Designing an antibody Fv against the GTPase HflX

The binder covers a patch of Stieleria varia HflX made of a short helix near the end of the chain, the loop and strand after it, and neighboring loops. Structures and outcomes here are all computed predictions, and none comes from an experiment.

Target, possibly a single domain: MKVSESDVAGTRCIIAGLVSAKDKDAPQHIDEVEAMLTRLGATVVGRVVQRRGVSSAKKPGGVTKMNAPLRAATIIGAGKVDELAAMASDRQADTVIFVNPLKTSQESRLKEITGCRVLSLG

Starting Fv: VH: QVQLVQSGAEVVKPGASVKVSCKASGYNIKNYNLHWVRQAPGQGLEWIGSIFHLEGEINYAQKFQGRATLTVDTSISTAYMELSRLRSDDTAVYYCTRGGGYPRQPFQVWGKGTTVTVSS VL: DIVMTQTPLSLSVTPGQPASISCKSSQSLVSEFGTNFLSWYLQKPGQSPQSLIYKASKRASGVPDRFSGSGSGTDFTLKISRVEAEDVGVYYCGQTYKPPHTFGSGTKVEIK

Predicted structure:
Amino acid sequence: MKVSESDVAGTRCIIAGLVSAKDKDAPQHIDEVEAMLTRLGATVVGRVVQRRGVSSAKKPGGVTKMNAPLRAATIIGAGKVDELAAMASDRQADTVIFVNPLKTSQESRLKEITGCRVLSLG
Amino acid sequence: QVQLVQSGAEVVKPGASVKVSCKASGYNIKNYNLHWVRQAPGQGLEWIGSIFHLEGEINYAQKFQGRATLTVDTSISTAYMELSRLRSDDTAVYYCTRGGGYPRQPFQVWGKGTTVTVSS
Amino acid sequence: DIVMTQTPLSLSVTPGQPASISCKSSQSLVSEFGTNFLSWYLQKPGQSPQSLIYKASKRASGVPDRFSGSGSGTDFTLKISRVEAEDVGVYYCGQTYKPPHTFGSGTKVEIK
Repeated sequence: MKVSESDVAGTRCIIAGLVSAKDKDAPQHIDEVEAMLTRLGATVVGRVVQRRGVSSAKKPGGVTKMNAPLRAATIIGAGKVDELAAMASDRQADTVIFVNPLKTSQESRLKEITGCRVLSLG
Repeated sequence: QVQLVQSGAEVVKPGASVKVSCKASGYNIKNYNLHWVRQAPGQGLEWIGSIFHLEGEINYAQKFQGRATLTVDTSISTAYMELSRLRSDDTAVYYCTRGGGYPRQPFQVWGKGTTVTVSS
Repeated sequence: DIVMTQTPLSLSVTPGQPASISCKSSQSLVSEFGTNFLSWYLQKPGQSPQSLIYKASKRASGVPDRFSGSGSGTDFTLKISRVEAEDVGVYYCGQTYKPPHTFGSGTKVEIK
């Protein structure tokens, strides 16, 4: 999904989502998302990114699930959703930039809990 | 930091209109639902309507439909509530209050109010 | 329209004693996701309303922990564990579940 200047210019946003612990490029990708949002005129006020702790591409004999949601309703765990909502309130965020694909029901749930617009990059 | 600064008190005659302003600072006014609530002397709170500029959504309580007009000028970060055909029972303090970036959110930040007195 | 019924209409409290205010809605305020869109506001004398509690039980920023909210569906309660002089004013419940948004008639809290 592409995010345009008209989508985010003048917003105060939090970058959120789920990443695999095995994805060595995840920290750089989040940095690049922040840089892109800043170039488009957003103010990034925080990050709430959960690492999936059981994923490893190199475990013997195993195939690890990558990017599988921790919760069907929100992708990220209940504690992280609470952290996201608290951060949004504390830092006056109006928009959550979610790095994973979201179903309509997941998007609605996150919007309701955080009180923010939710835009998915997935 | 987030503030809503309202225009000063108004004294108007019955049948006239009034336009109250609400200047937002500390956030982008287009990205939040903005509500108008009034309070007649000695009375409780009454919701007039809301405007969510980003979504192009405007709602009015039925009592005010056709008399109230809500607008936002994003270039000066200011919302307006205009109420026409004023009657003496429109005498009240008029508040702007900010909701959230999604419907159903609470009234998070309140202006200090604008007293409108309708007097012959 | 959702009718909000608040009781009592007034309360006179000795400083340091608890206070409890009830709010009942004519319709459920619970979303399909289990969120209650019920808020509590305080209007101190001569001031605009200020947010105390939202989503039935969450304290707004800067609100002391002596304030707590509870309830779900149609029945909600605000409690002040120890009333202080600065808590004097009119307390309103309000719903943002659906337009037109509506408020209770208010509960005036005074120090005895």

Binder residues are tagged VH or VL and numbered sequentially along each chain; untagged residues are the target's. Each round modifies the template, meaning the best design so far.

Round 1 tries VL Phe37→His in CDR-L1, where the phenyl ring rests against Glu112. The change should make binding weaker, so the template stays. The variant has no reliable pose, but the smaller, more polar ring may cover the glutamate's carbon chain less well.

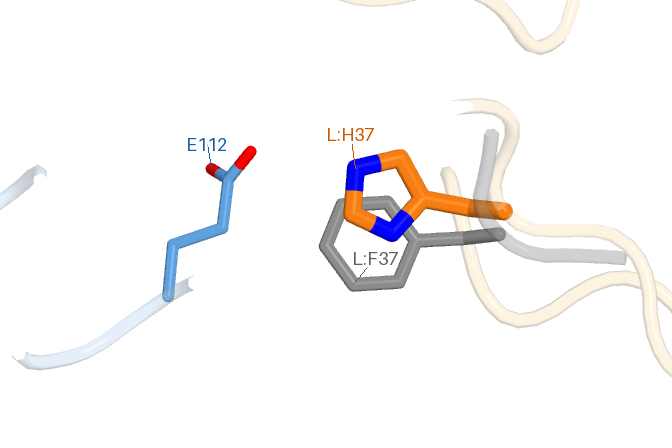
VL Phe37→His beside Glu112, overlaid on the template's pose, with the old side chain gray, the new one orange and the target blue. Only one of the repeated predictions is pictured each time, with dashes for its possible hydrogen bonds; the text follows the consensus of the predictions, so the two can differ.

Round 2 makes VH Tyr102→Leu, replacing a CDR-H3 ring that lies across Lys111, Glu112 and Gly115. Predicted binding is judged worse than the template's, and the change is dropped. No dependable placement emerges. Perhaps a branched side chain sits awkwardly where a flat ring fits.

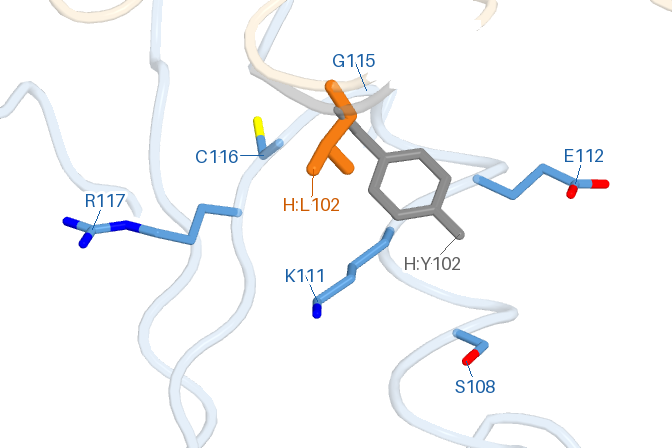
VH Tyr102→Leu near Lys111, Glu112 and Gly115.

Round 3 tests VL Lys55→Leu. This CDR-L2 lysine hydrogen-bonds to the backbone of Glu112 and Ile113. The variant's modelled grip is about the same, and the template keeps lysine. Leucine makes no lasting contact, but VH Gln105 picks up a hydrogen bond to the Glu112 backbone, which may compensate.

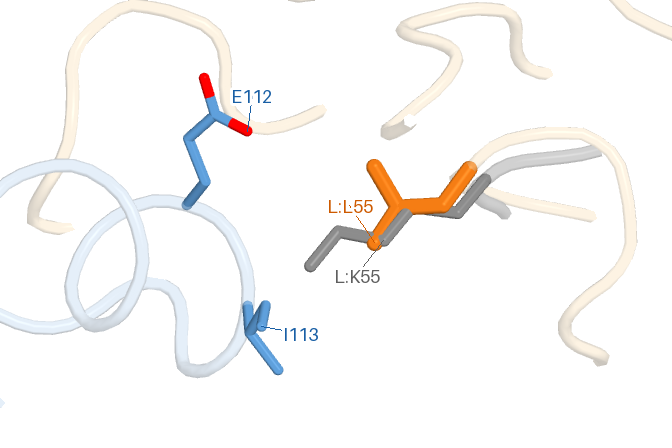
VL Lys55→Leu near Glu112 and Ile113.

Round 4 brings VH Gly101→Gln, at a CDR-H3 position whose backbone hydrogen-bonds to that of Gly115. Computed affinity falls, and the change is discarded. The binder cannot be placed with confidence. With the two backbones so close, a long polar side chain may be hard to accommodate.

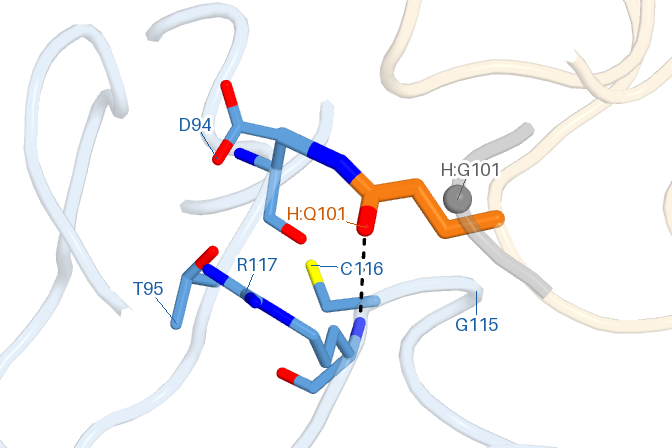
VH Gly101→Gln near Asp94, Gly115, Cys116 and Arg117.

Round 5 is VH Tyr32→Met in CDR-H1. The tyrosine hydrogen-bonds to the Ala93 backbone and leans on Asp94. Carrying methionine, the Fv is predicted to be a stronger binder, and it becomes the template. The Asp94 contact survives while the hydrogen bond goes. A flexible side chain may settle more easily here, though the contacts alone don't explain the gain.

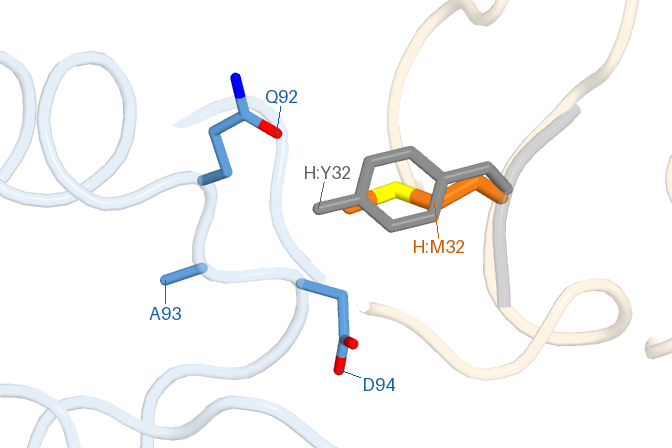
VH Tyr32→Met near Gln92, Ala93 and Asp94.

Round 6 tries VH Asn31→Gln next door, where the asparagine now only grazes Gly10, Thr11 and Asp94. Against the template, the variant loses heavily on predicted affinity and is set aside. It has no trustworthy pose. Such light contacts hardly account for the loss, but one extra methylene might crowd the site or disturb the loop.

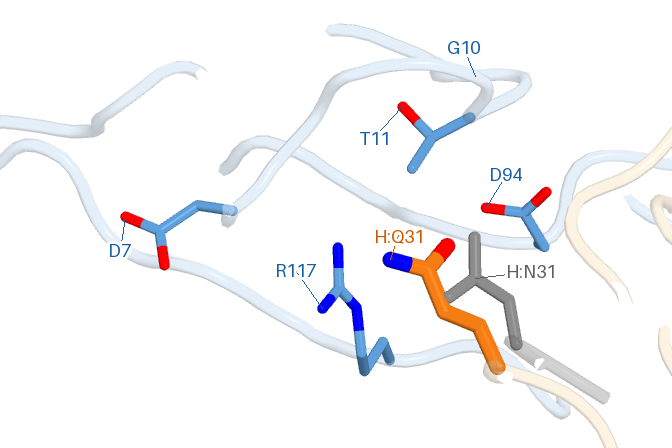
VH Asn31→Gln near Gly10, Thr11 and Asp94, overlaid on the template's pose.

Round 7 makes VH Gly100→Tyr, at a glycine that just brushes Gly115. Adding the ring is expected to weaken binding, so glycine stays. The tyrosine only skims Gln92, Ala93 and Gly115. VH Tyr27 gains contacts with Arg12 and Asp94, but VH Met32 leaves Asp94 and VH Gly101 loses its backbone bond to Gly115. The bulk seems to shift the binder at the cost of more useful contacts.

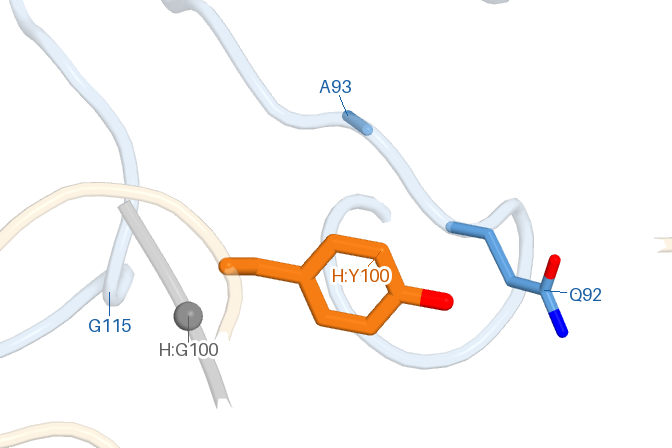
VH Gly100→Tyr near Gln92, Ala93 and Gly115.

Round 8 tests VH Tyr102→Gly, removing the ring that now rests on Lys111 and Glu112. Computed binding is judged equivalent, and the template is unchanged. Glycine holds no persistent contact, while VH Gln105 again bonds to the Glu112 backbone. The ring appears dispensable, so leucine's earlier loss may reflect poor fit more than missing packing, although that test used a different template.

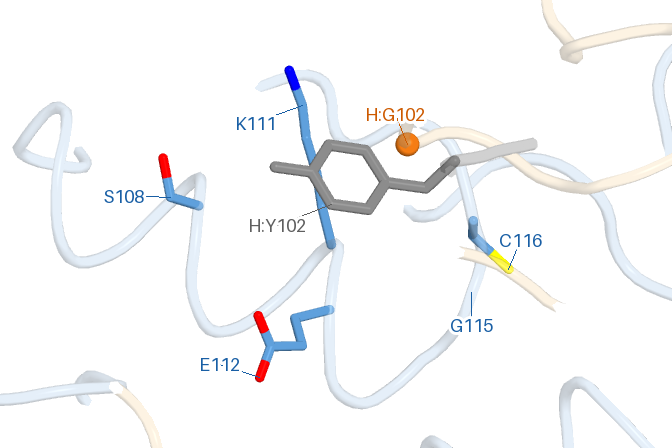
VH Tyr102→Gly near Lys111, Glu112 and Gly115.

Round 9 brings VL Ser31→Arg, replacing a CDR-L1 hydroxyl that hydrogen-bonds to Glu112. The predicted grip is far looser, and serine stays. No convincing pose is found. Arginine complements glutamate in charge, but it is probably too long for a spot that serine already reaches.

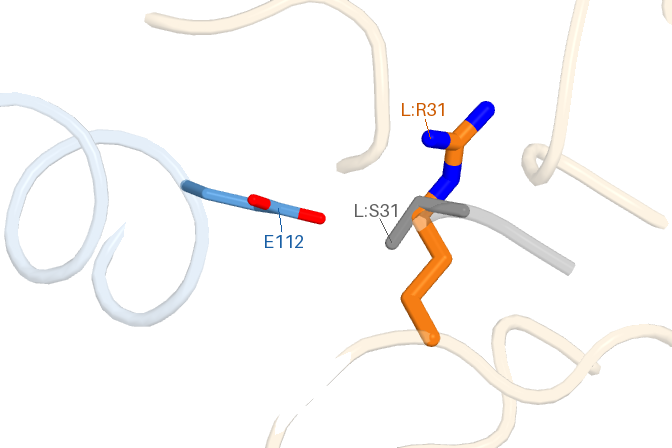
VL Ser31→Arg beside Glu112.

Round 10 is VL Phe33→Leu. This ring lies along the helix, over Ser108, Arg109 and Glu112. Modelled affinity drops sharply, and the change is rejected. The variant's placement is uncertain, but leucine plausibly lacks the broad face needed to span a helical turn.

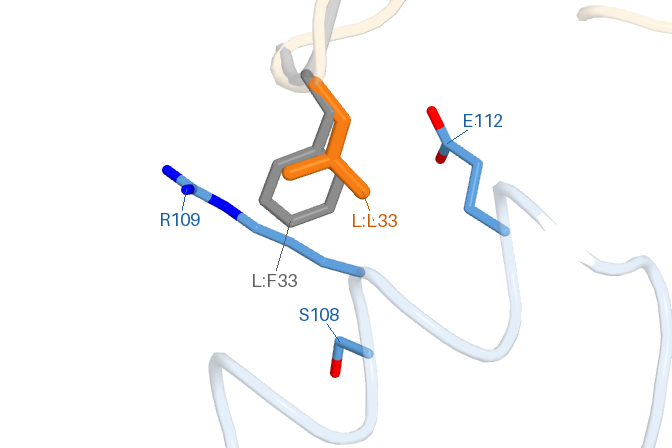
VL Phe33→Leu near Ser108, Arg109 and Glu112, overlaid on the template's pose.

Round 11 combines VH Gly100→Ala, VH Tyr102→His and VL Ser31→Arg. The old residues respectively brush Gly115, rest on Lys111 and Glu112, and hydrogen-bond to Glu112. With all three changes, the Fv is predicted to be a much weaker binder, and none is kept. Again there is no reliable pose. The arginine did comparable damage alone and could explain this, leaving the other two unresolved.

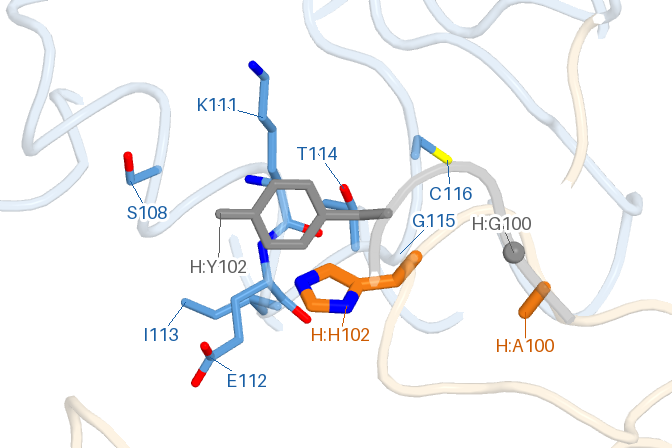
VH Gly100→Ala and VH Tyr102→His near Lys111, Glu112 and Gly115, overlaid on the template's pose.

Round 12 tries VH Gly101→Ala, at the glycine paired with the Gly115 backbone. The variant wins on predicted affinity and becomes the template. Alanine nestles against Asp94, Cys116 and Arg117, the backbone bond to Gly115 now comes from VH Tyr102, and VH Lys30 bonds to the Ala9 backbone. Together with the glutamine result, this suggests a small hollow with room for a methyl group but little more.

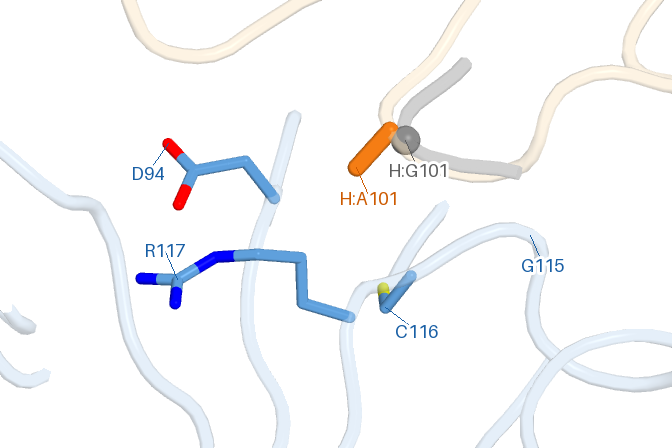
VH Gly101→Ala near Asp94, Gly115, Cys116 and Arg117.

Round 13 makes VH Leu54→Arg in CDR-H2, where leucine sits against Arg117. The change should tighten binding in the model, and it is carried forward. Arginine keeps that packing and hydrogen-bonds to the backbone of Ser6, Asp7 and Ala9, while VH Lys30 gives up its Ala9 bond. Reaching several backbone carbonyls apparently outweighs putting a positive charge close to Arg117.

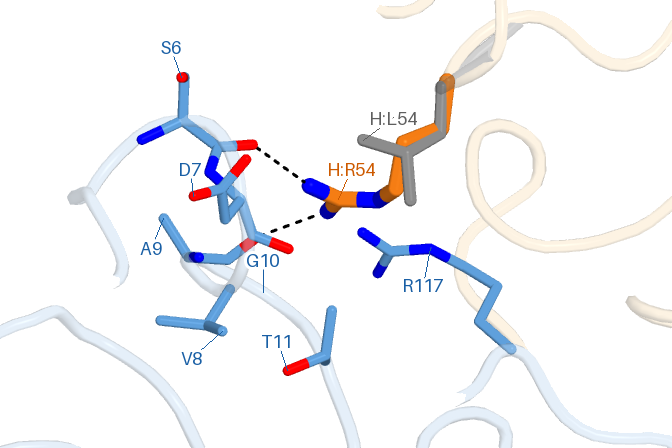
VH Leu54→Arg near Ser6, Asp7, Ala9 and Arg117.

Round 14 tests VL Phe33→Ile, again replacing the ring over Ser108, Arg109 and Glu112. Predicted binding is judged worse, so the template stands. Isoleucine touches Arg109 and Glu112 but misses Ser108, and VH Arg98 gains a hydrogen bond to Gln92. As with leucine, an aliphatic side chain seems to cover too little helix.

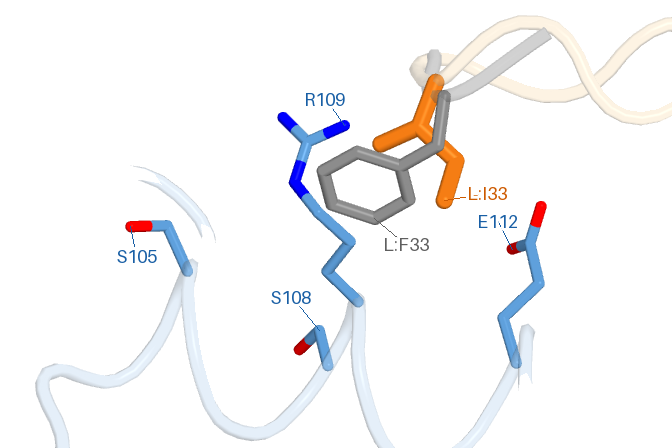
VL Phe33→Ile near Ser108, Arg109 and Glu112.

Round 15 combines VH Phe52→Tyr, VH Pro106→Asn and VL Phe33→Tyr. VH Phe52 lies against Arg117, VH Pro106 has no regular target contact, and VL Phe33 spans Ser108, Arg109 and Glu112. The modelled grip is tighter, and all three enter the template. VL Tyr33 keeps the ring's contacts, extends to Ser105 and bonds through its backbone to Arg109. VH Tyr52 only grazes Arg117, and VH Asn106 stays clear of the target. VH Val2 and VH Arg98 engage Gln92, while VH Glu55 loses its salt bridge to Arg117 and VH Gln105 leaves Gly115. Wider helix coverage could be the reason, but no single change can be credited.

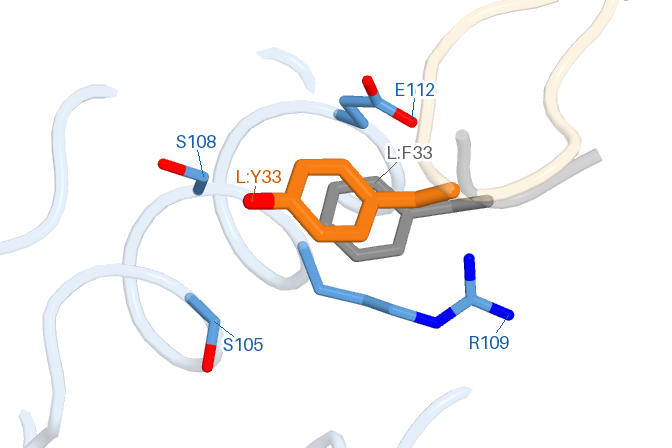
VL Phe33→Tyr near Ser105, Ser108, Arg109 and Glu112.

That template is the best design overall, with a confidently modelled interface and predicted binding far better than the start's. It carries VH Tyr32→Met, Phe52→Tyr, Leu54→Arg, Gly101→Ala and Pro106→Asn, plus VL Phe33→Tyr.

Final Fv: VH: QVQLVQSGAEVVKPGASVKVSCKASGYNIKNMNLHWVRQAPGQGLEWIGSIYHREGEINYAQKFQGRATLTVDTSISTAYMELSRLRSDDTAVYYCTRGGAYPRQNFQVWGKGTTVTVSS VL: DIVMTQTPLSLSVTPGQPASISCKSSQSLVSEYGTNFLSWYLQKPGQSPQSLIYKASKRASGVPDRFSGSGSGTDFTLKISRVEAEDVGVYYCGQTYKPPHTFGSGTKVEIK

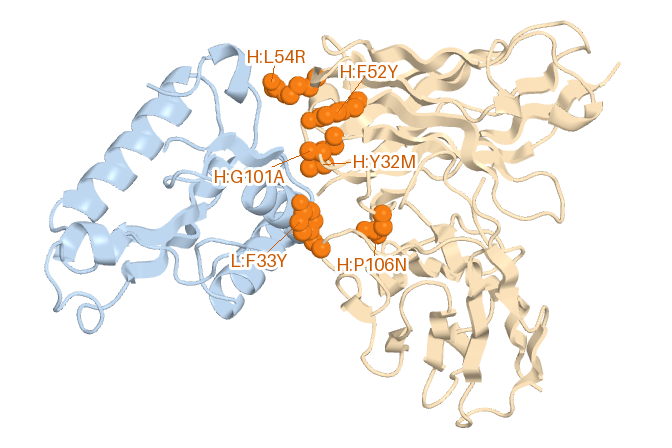
The final complex, with the target pale blue, the binder pale orange and the side chains that differ from the start as orange spheres.

On the helix, the predictions favor an aromatic ring at VL 33 covering Ser108 and Arg109, with Glu112 held between VL Phe37 and the small hydroxyl side chains VL Ser31 and VL Thr35. Around Gly115 they favor close backbone pairing, with glycine at VH 100 and alanine at VH 101. Asp94 suits methionine at VH 32 and the short amide of VH Asn31, while arginine at VH 54 reaches the backbone near the target's N-terminus. The side chains of VL Lys55 and VH Tyr102 touch the target but look less essential.

The predictions argue against large side chains at VH 100, VH 101 and VL 31, glutamine at VH 31, leucine at VH 102, histidine at VL 37, and branched aliphatics at VL 33. On this surface, fit and backbone hydrogen bonds look like better guides than charge matching alone.